# Minibinder mutations against bacterial ribonuclease P protein

The target was the protein component of bacterial ribonuclease P.

Target sequence: MGSYSFPKTERLLKRADFLKLSRSGRTKQTRYFIAAMLGSETDTTRLGITVSKRVGNAVERNRIKRIVRDYYRLNRDTISGNRDINIIARKYVASLNNREVRDELGKLFKKIVRSDG

Starting binder sequence: MTREEVLKIVVKALKEYAKDEGAKFSDEEIEKLVREFFSENPERLDQLVDAYENNKGAEYALEMYVVMLYALLKNQ

Predicted starting complex, target first:
């Protein structure tokens, strides 16, 4: 478990990071997710995950967060360049089973990759 | 729609989001944050106004701004 956890430098932790995202960031979206992205000034990519209480109870929110973290960890190399990324789960996502969540993240990442080309 | 009308929509949405999250921030704090953000990012406000006028993507943009502004509000 520790070998797969995100280092602190890969998390969005500070007000300045969110301001940079909002100021210059690009967005991609599906029915279930919004990705807000900005090029990072560091040599690392940082991930934020937002799952509001509108999505569901704590068990449901933690399930979605875990799937997003795992998907990002396994697929971050498909995104060119170092980026700060905030993935926002939209309220309908809790209706999806784990495979469906991964499939929707795949669609989101494809949109991200295509816009880089 | 005017910039002021869109700002009021964002303020209302952020108030509702914060309430749903169980947070208590004053109306003054919320309004100050929203207005400061868009004064520093006027092009983003213009884009949001355009999204409302063209009925394209305003829902997604509002949702993104509310989430991000809430993160800023919590980290003041």
């Amino acid at each position: 478990m520790g070998s797969y956890s995100f280092p602190k430098t890969e998390r969005l932790l500070k007000r300045a990071d969110f301001l940079k995202l909002s100021r210059s960031g690009r967005t991609k979206q599906t029915r279930y997710f919004i990705a807000a992205m900005l090029g990072s000034e560091t040599d690392t990519t940082r991930l934020g995950i937002t799952v509001s209480k509108r999505v569901g109870n704590a068990v449901e929110r933690n399930r979605i967060k875990r799937i997003v973290r795992d998907y990002y960890r396994l697929n971050r190399d498909t995104i060119s360049g170092n980026r700060d990324i905030n993935i926002i789960a939209r309220k309908y996502v809790a209706s999806l089973n784990n495979r469906e969540v991964r499939d929707e993240l795949g669609k989101l990442f494809k949109k991200i990759v295509r816009s880089d080309g | 729609m005017t910039r002021e009308e869109v700002l009021k929509i964002v303020v209302k949405a952020l108030k509702e989001y914060a309430k749903d999250e169980g947070a208590k921030f004053s109306d003054e704090e919320i309004e100050k944050l929203v207005r400061e953000f868009f004064s520093e990012n006027p092009e983003r406000l213009d884009q949001l106004v355009d999204a409302y006028e063209n009925n394209k993507g305003a829902e997604y943009a509002l949702e993104m701004y509310v989430v991000m502004l809430y993160a800023l509000l919590k980290n003041q």

All structures and binding effects described here were predicted by computation, and none was measured.

Mutant 1. R44Y+Q76R had a negative predicted effect, so the starting binder remained the parent sequence. Binder R44, in helix 3, had hydrogen-bonded to the backbone of target S22 and R23, while Q76 had no lasting contact. The mutant could not be placed reliably on the target. Losing arginine's hydrogen bonds was a plausible cause, though the mutations were not separated.

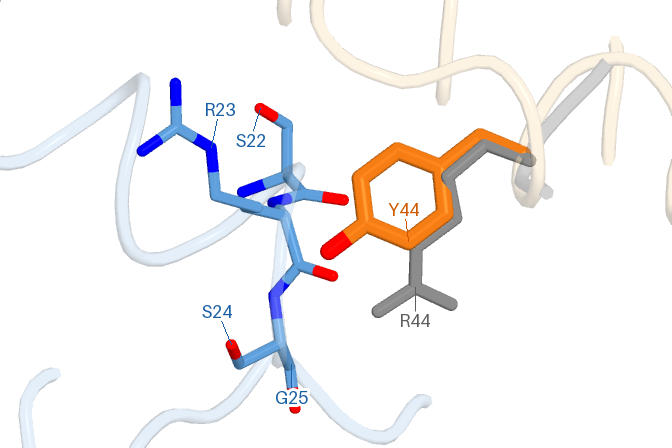
R44Y overlaid on the parent pose near target S22, R23 and S24, with the old side chain gray, the new one orange and target residues blue. Each close-up shows one of several predicted models, with close polar atoms joined by dashes; a bond that most other predictions lack is treated as absent in the text.

Mutant 2. For E43L+E63D, the predicted effect was strongly negative, and the pair was dropped. Binder E43 made no regular contact, but E63, in helix 4, had rested against target I34 and formed a salt bridge with R90. No dependable binding pose emerged. Aspartate keeps the charge but is one carbon shorter, so it may have fallen short of those partners.

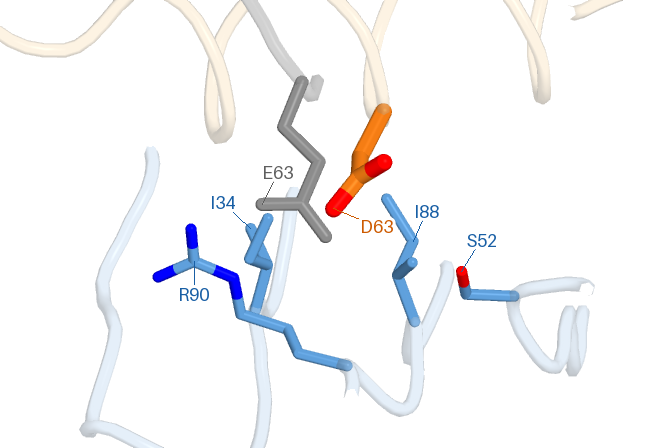
E63D with target I34 and R90.

Mutant 3. Y60F+L72K was strongly negative in the prediction and was discarded. In binder helix 4, Y60 had lain against target Q29, I34 and R90, and L72 against R15 and L19. The mutant's placement was uncertain. Lysine would bring a positive charge beside target R15, although the missing tyrosine hydroxyl could also have mattered.

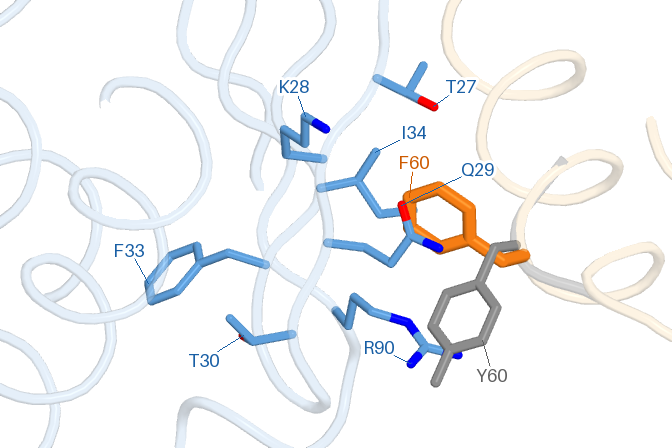
Y60F overlaid on the parent pose near target Q29, I34 and R90.

Mutant 4. L72I alone had a negative predicted effect and was not kept. The contacts with target R15 and L19 gave way to an unresolved pose. Isoleucine is as hydrophobic as leucine but branches closer to the backbone, which suggested that shape or helix preference mattered here.

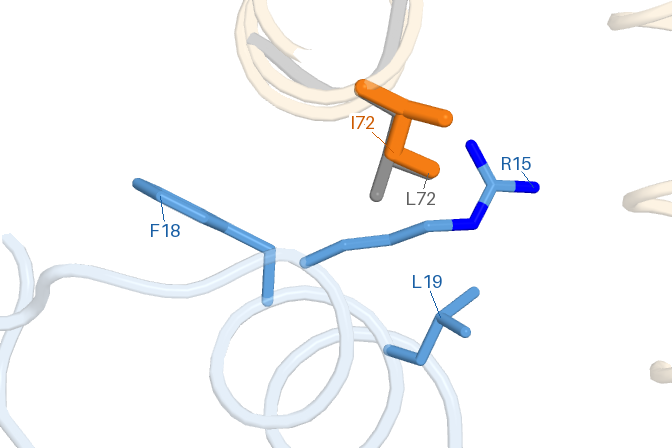
L72I overlaid on the parent pose near target R15, F18 and L19.

Mutant 5. With Y60Q, the predicted effect was strongly negative, leaving the parent sequence unchanged. A flexible polar side chain replaced the ring that had covered target Q29, I34 and R90, and no trustworthy complex resulted. Glutamine may have fitted poorly against the nonpolar I34.

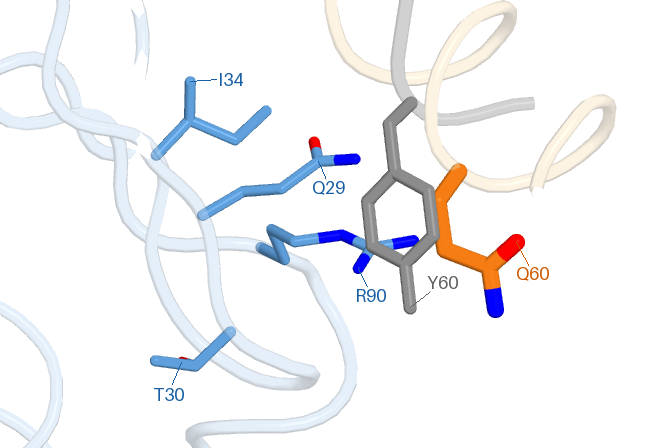
Y60Q with target Q29, I34 and R90.

Mutant 6. A71R+L72E produced a large negative predicted effect and was set aside. Binder A71 had sat against target F18, and L72 against R15 and L19. Without a reliable pose for the mutant, the cause was unclear, but two charged side chains probably suited this largely hydrophobic patch badly, even with R15 nearby to pair with glutamate.

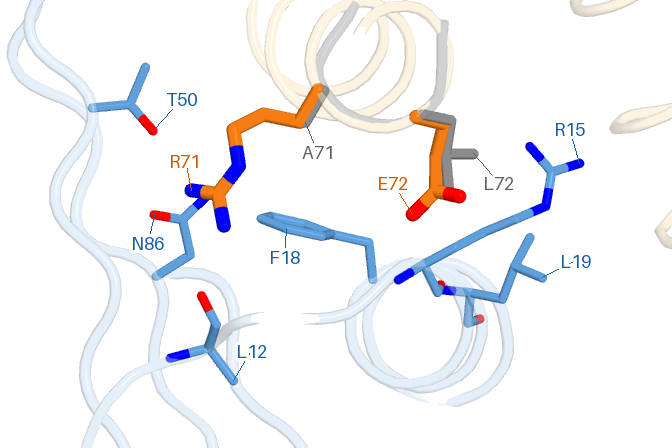
A71R+L72E overlaid on the parent pose near target R15, F18 and L19.

Mutant 7. The predicted effect of Y17M+Y60H was strongly negative, and neither mutation was retained. Binder Y17, in helix 1, had leaned on target S52 and R54, while Y60 met Q29, I34 and R90. The mutant found no convincing pose. Two separate patches had been altered, and either could have been responsible.

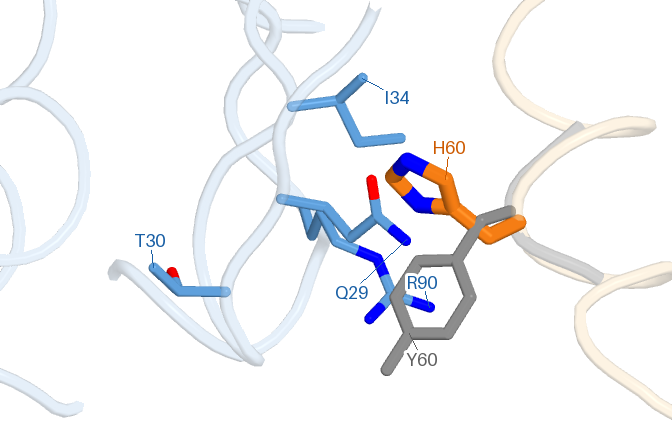
Y60H overlaid on the parent pose near target Q29, I34 and R90.

Mutant 8. Q47E+Y60P had a large positive predicted effect and became the parent sequence. Binder position 47 had no persistent contact before or after. P60 kept the contacts with target Q29 and I34 but gave up R90. Elsewhere, binder F37 and N41 settled against target R23 and binder M64 reached T27, while M68 left S22. A compact residue early in helix 4 may have let the binder seat differently, and the added negative charge may have suited this basic target.

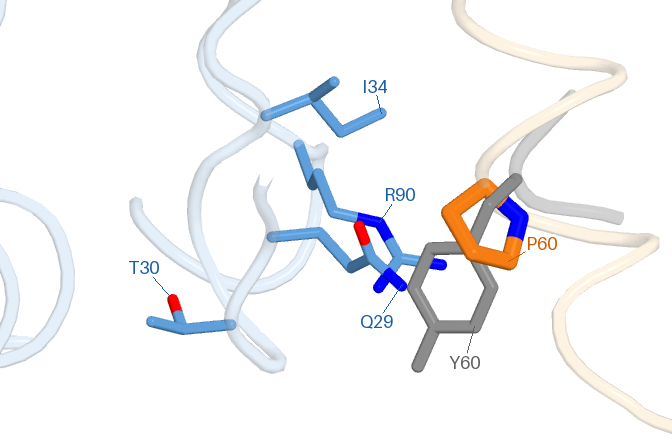
Y60P with target Q29, I34 and R90.

Mutant 9. F37Y+R44K was rejected after a strongly negative predicted effect. Binder F37, in helix 2, had touched target L19, S22 and R23, and R44 had hydrogen-bonded to the backbone of S22, R23 and G25. The mutant's pose was unreliable. Lysine preserves the charge but lacks arginine's spread of hydrogen-bond donors, and the new hydroxyl at 37 may also have been hard to accommodate.

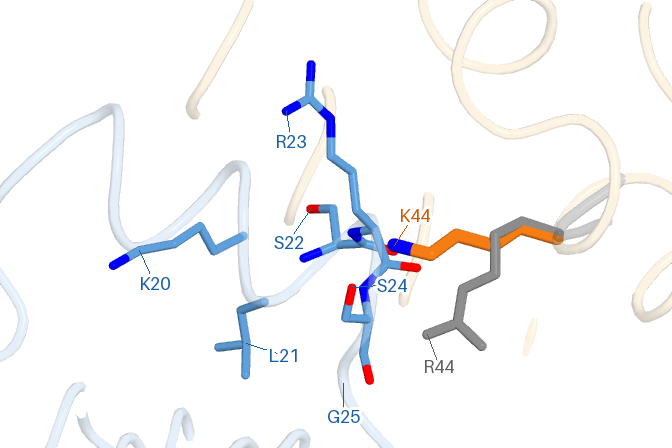
R44K overlaid on the parent pose near target S22, R23 and G25.

Mutant 10. For M64F, the predicted effect was strongly positive, and this mutant became the parent sequence. In binder helix 4, methionine had touched only target T27, whereas phenylalanine also reached S22 and A36. The rigid ring appeared to fill the space between a target helix and the neighboring strands more completely.

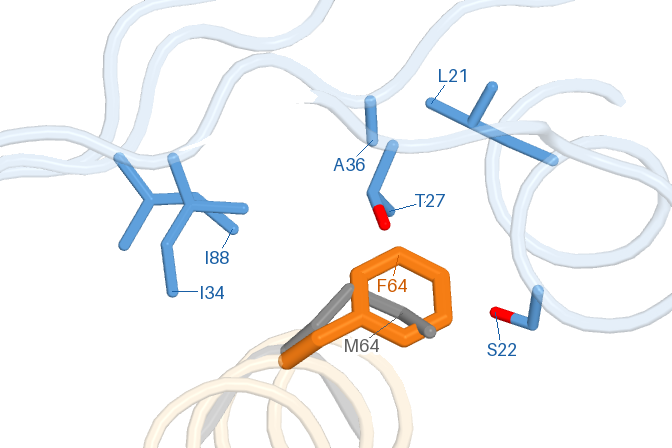
M64F with target S22, T27 and A36.

Mutant 11. P60A was about neutral in the prediction, so proline stayed. Both residues touched target Q29 in this background. Binder M68 regained target S22, while binder E59 lost its salt bridge with R90. Small size seemed to matter more here than proline's ring.

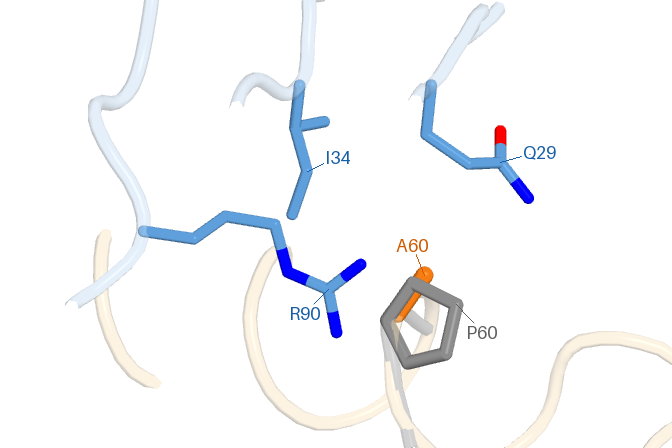
P60A with target Q29, I34 and R90.

Mutant 12. M68H+N75L gave a positive predicted effect and was adopted as the parent sequence. Binder M68 had contacted target F18 and L21; histidine instead lay against L21 and S22 and hydrogen-bonded to N86. Near the end of helix 4, L75 kept asparagine's contact with target R15 and added F18. The new hydrogen bond and hydrophobic cover could both have helped, despite the loss of the salt bridge from binder E59 to target R90.

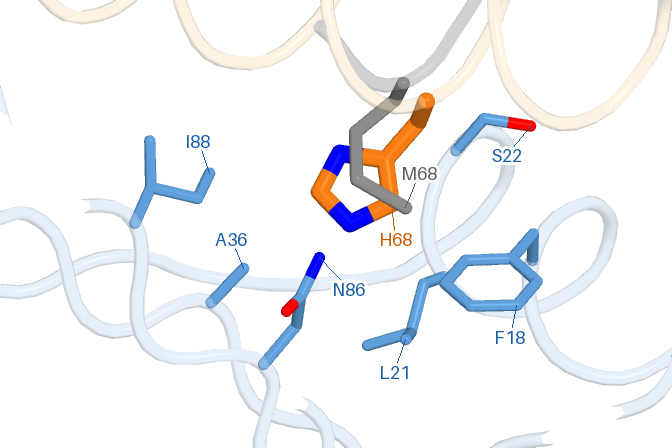
M68H with target L21, S22 and N86.

Mutant 13. R44V+F64Q had a strongly negative predicted effect and went no further. Valine could not reproduce the hydrogen bonds from binder R44 to the target backbone, and glutamine removed the ring that had met target L21, S22, T27 and A36. Either loss might explain why no clear pose was found.

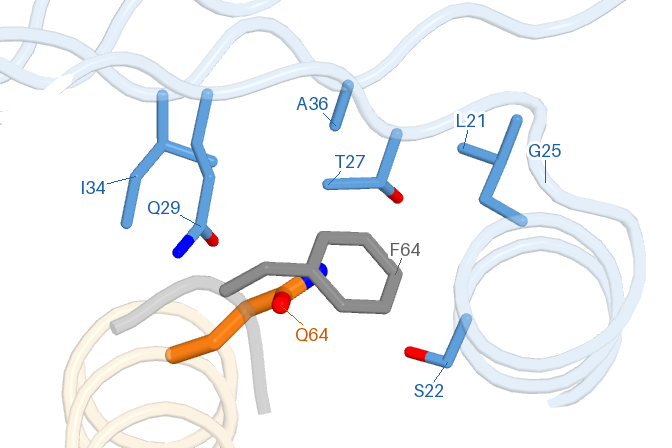
F64Q with target L21, S22, T27 and A36.

Mutant 14. The predicted effect of E21R was strongly negative, and glutamate was kept. Binder E21, in helix 1, had touched target S52 and K53 and formed hydrogen bonds with K53, including to its backbone. Arginine merely rested against K53. Binder Y17 lost target S52 and R54, and binder D20 no longer packed against R54. Reversing the charge probably pushed helix 1 off this basic patch, which the restored bridge from binder E59 to target R90 did not offset.

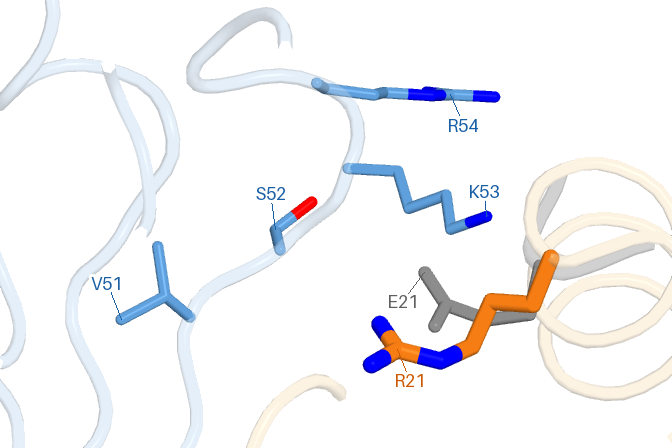
E21R with target S52, K53 and R54.

Mutant 15. D20Q came out roughly neutral in the prediction and was not carried forward. Binder D20 had formed a salt bridge with target R54, whereas glutamine only grazed K53 and R54. Binder Y17 also lost target R54, and F37 lost L19. The contacts did not explain the unchanged result, but the bridge appeared dispensable.

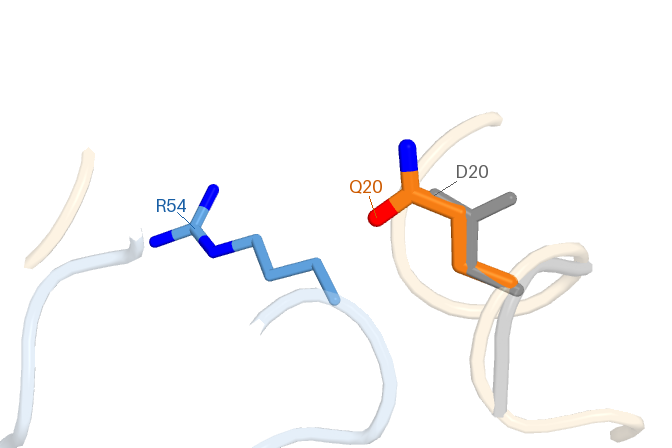
D20Q with target R54.

Mutant 16. With E47R+F64W, the predicted effect was negative, and the parent sequence stood. Binder E47 by now formed a salt bridge with target R26, which arginine lost. W64 kept target S22, T27 and A36 but traded L21 for G25, and binder H68 moved from target L21 and S22 to F18. The charge reversal, crowding by the larger ring, or both could have been at fault.

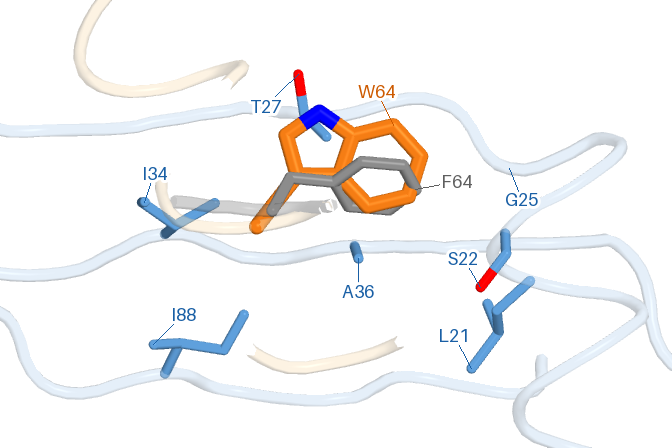
F64W with target S22, G25, T27 and A36.

Mutant 17. E21K+E40L was strongly negative in the prediction and was dropped. Binder K21 only brushed target K53, and L40, in helix 2, lost glutamate's salt bridge with target R23. The binder shifted, and its Y17 and D20 lost their packing in the patch at target S52 and R54. The resemblance to E21R pointed to the positive charge at 21, though E40L may have added to the cost.

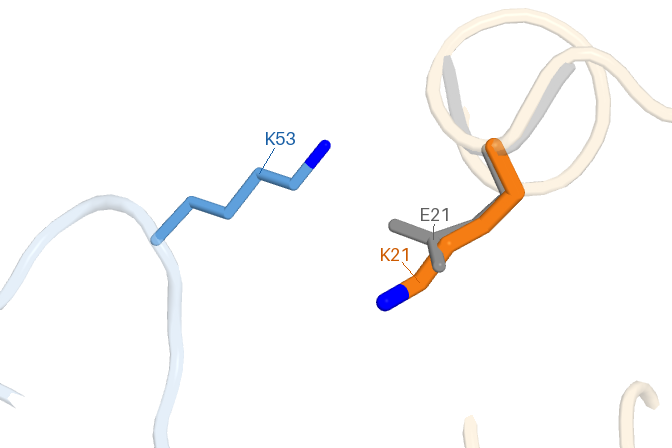
E21K near target K53, with the old binder overlaid on the new pose.

Mutant 18. N41D had a negative predicted effect, so asparagine remained. This binder loop residue had rested against target R23, but aspartate hardly reached it and formed no salt bridge. Binder F37 gained a backbone hydrogen bond to target R23, while R44 lost its bond to G25. The new charge may have distracted the neighboring binder R44 from the target backbone.

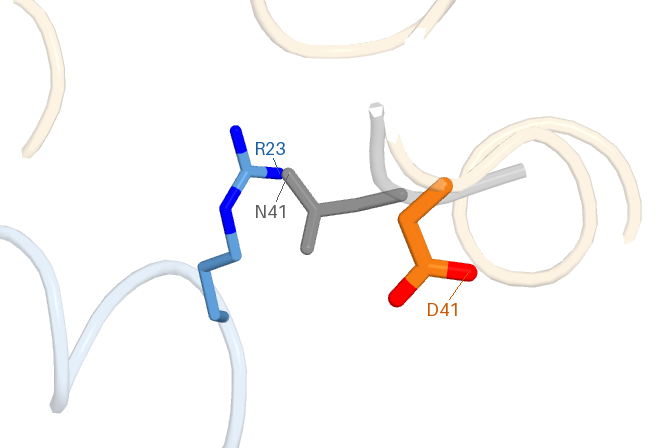
N41D with target R23.

Mutant 19. For R44E, the predicted effect was strongly negative, and the mutation was discarded. Glutamate still hydrogen-bonded to target S22 and the backbone of R23, but lost the backbone bonds to S22 and G25. Binder F37 also left target S22 and R23, and E63 left I34. Although arginine had sat close to the like-charged target R26, its ability to donate hydrogen bonds at the end of the target helix apparently counted for more.

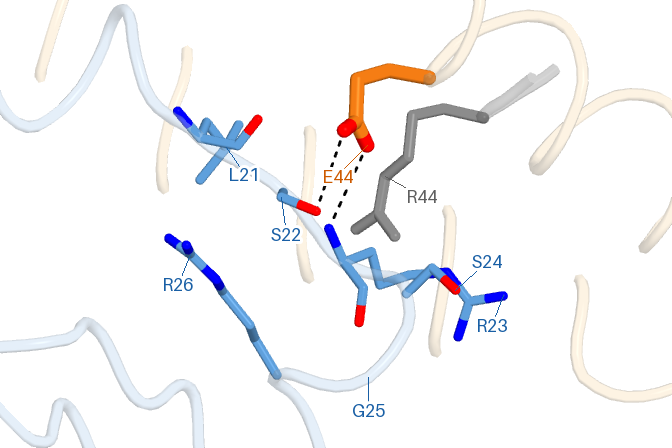
R44E with target S22, R23, G25 and R26.

The best design was mutant 12, carrying Q47E+Y60P+M64F+M68H+N75L. Its predicted effect relative to the starting binder was strongly positive, and its interface was modelled with confidence.

Final binder sequence: MTREEVLKIVVKALKEYAKDEGAKFSDEEIEKLVREFFSENPERLDELVDAYENNKGAEPALEFYVVHLYALLKLQ

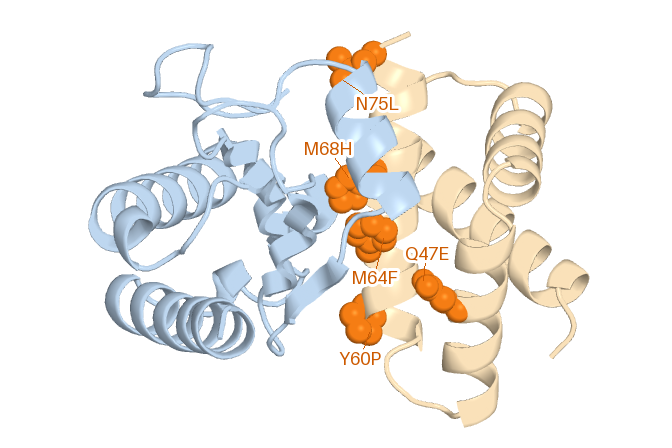
The final complex, with the target pale blue, the binder pale orange and side chains that differ from the start as orange spheres.

Overall, the predictions favored a closely fitted binder helix 4: proline or alanine at 60 near target Q29, phenylalanine at 64 against L21, S22, T27 and A36, and leucine at 72 against R15, F18 and L19. Binder H68, bonding to target N86, and L75, covering F18, were favored as a pair. Away from that helix, the clearest preferences were arginine at binder position 44, for the target backbone at S22, R23 and G25, and glutamate at 21, for target K53.

Binder E40, E47 and E63 paired with target R23, R26 and R90, and binder Y17, F37, V67 and A71 supplied packing, but none was tested alone. The predictions argued against a positive charge at binder position 21, isoleucine at 72 and, only as part of double mutants, charged residues at 71 and 72 or glutamine or tryptophan at 64. They also discouraged adding acids merely because the target was basic: N41D and R44E both had negative predicted effects, while removing the charge at binder D20 made little difference.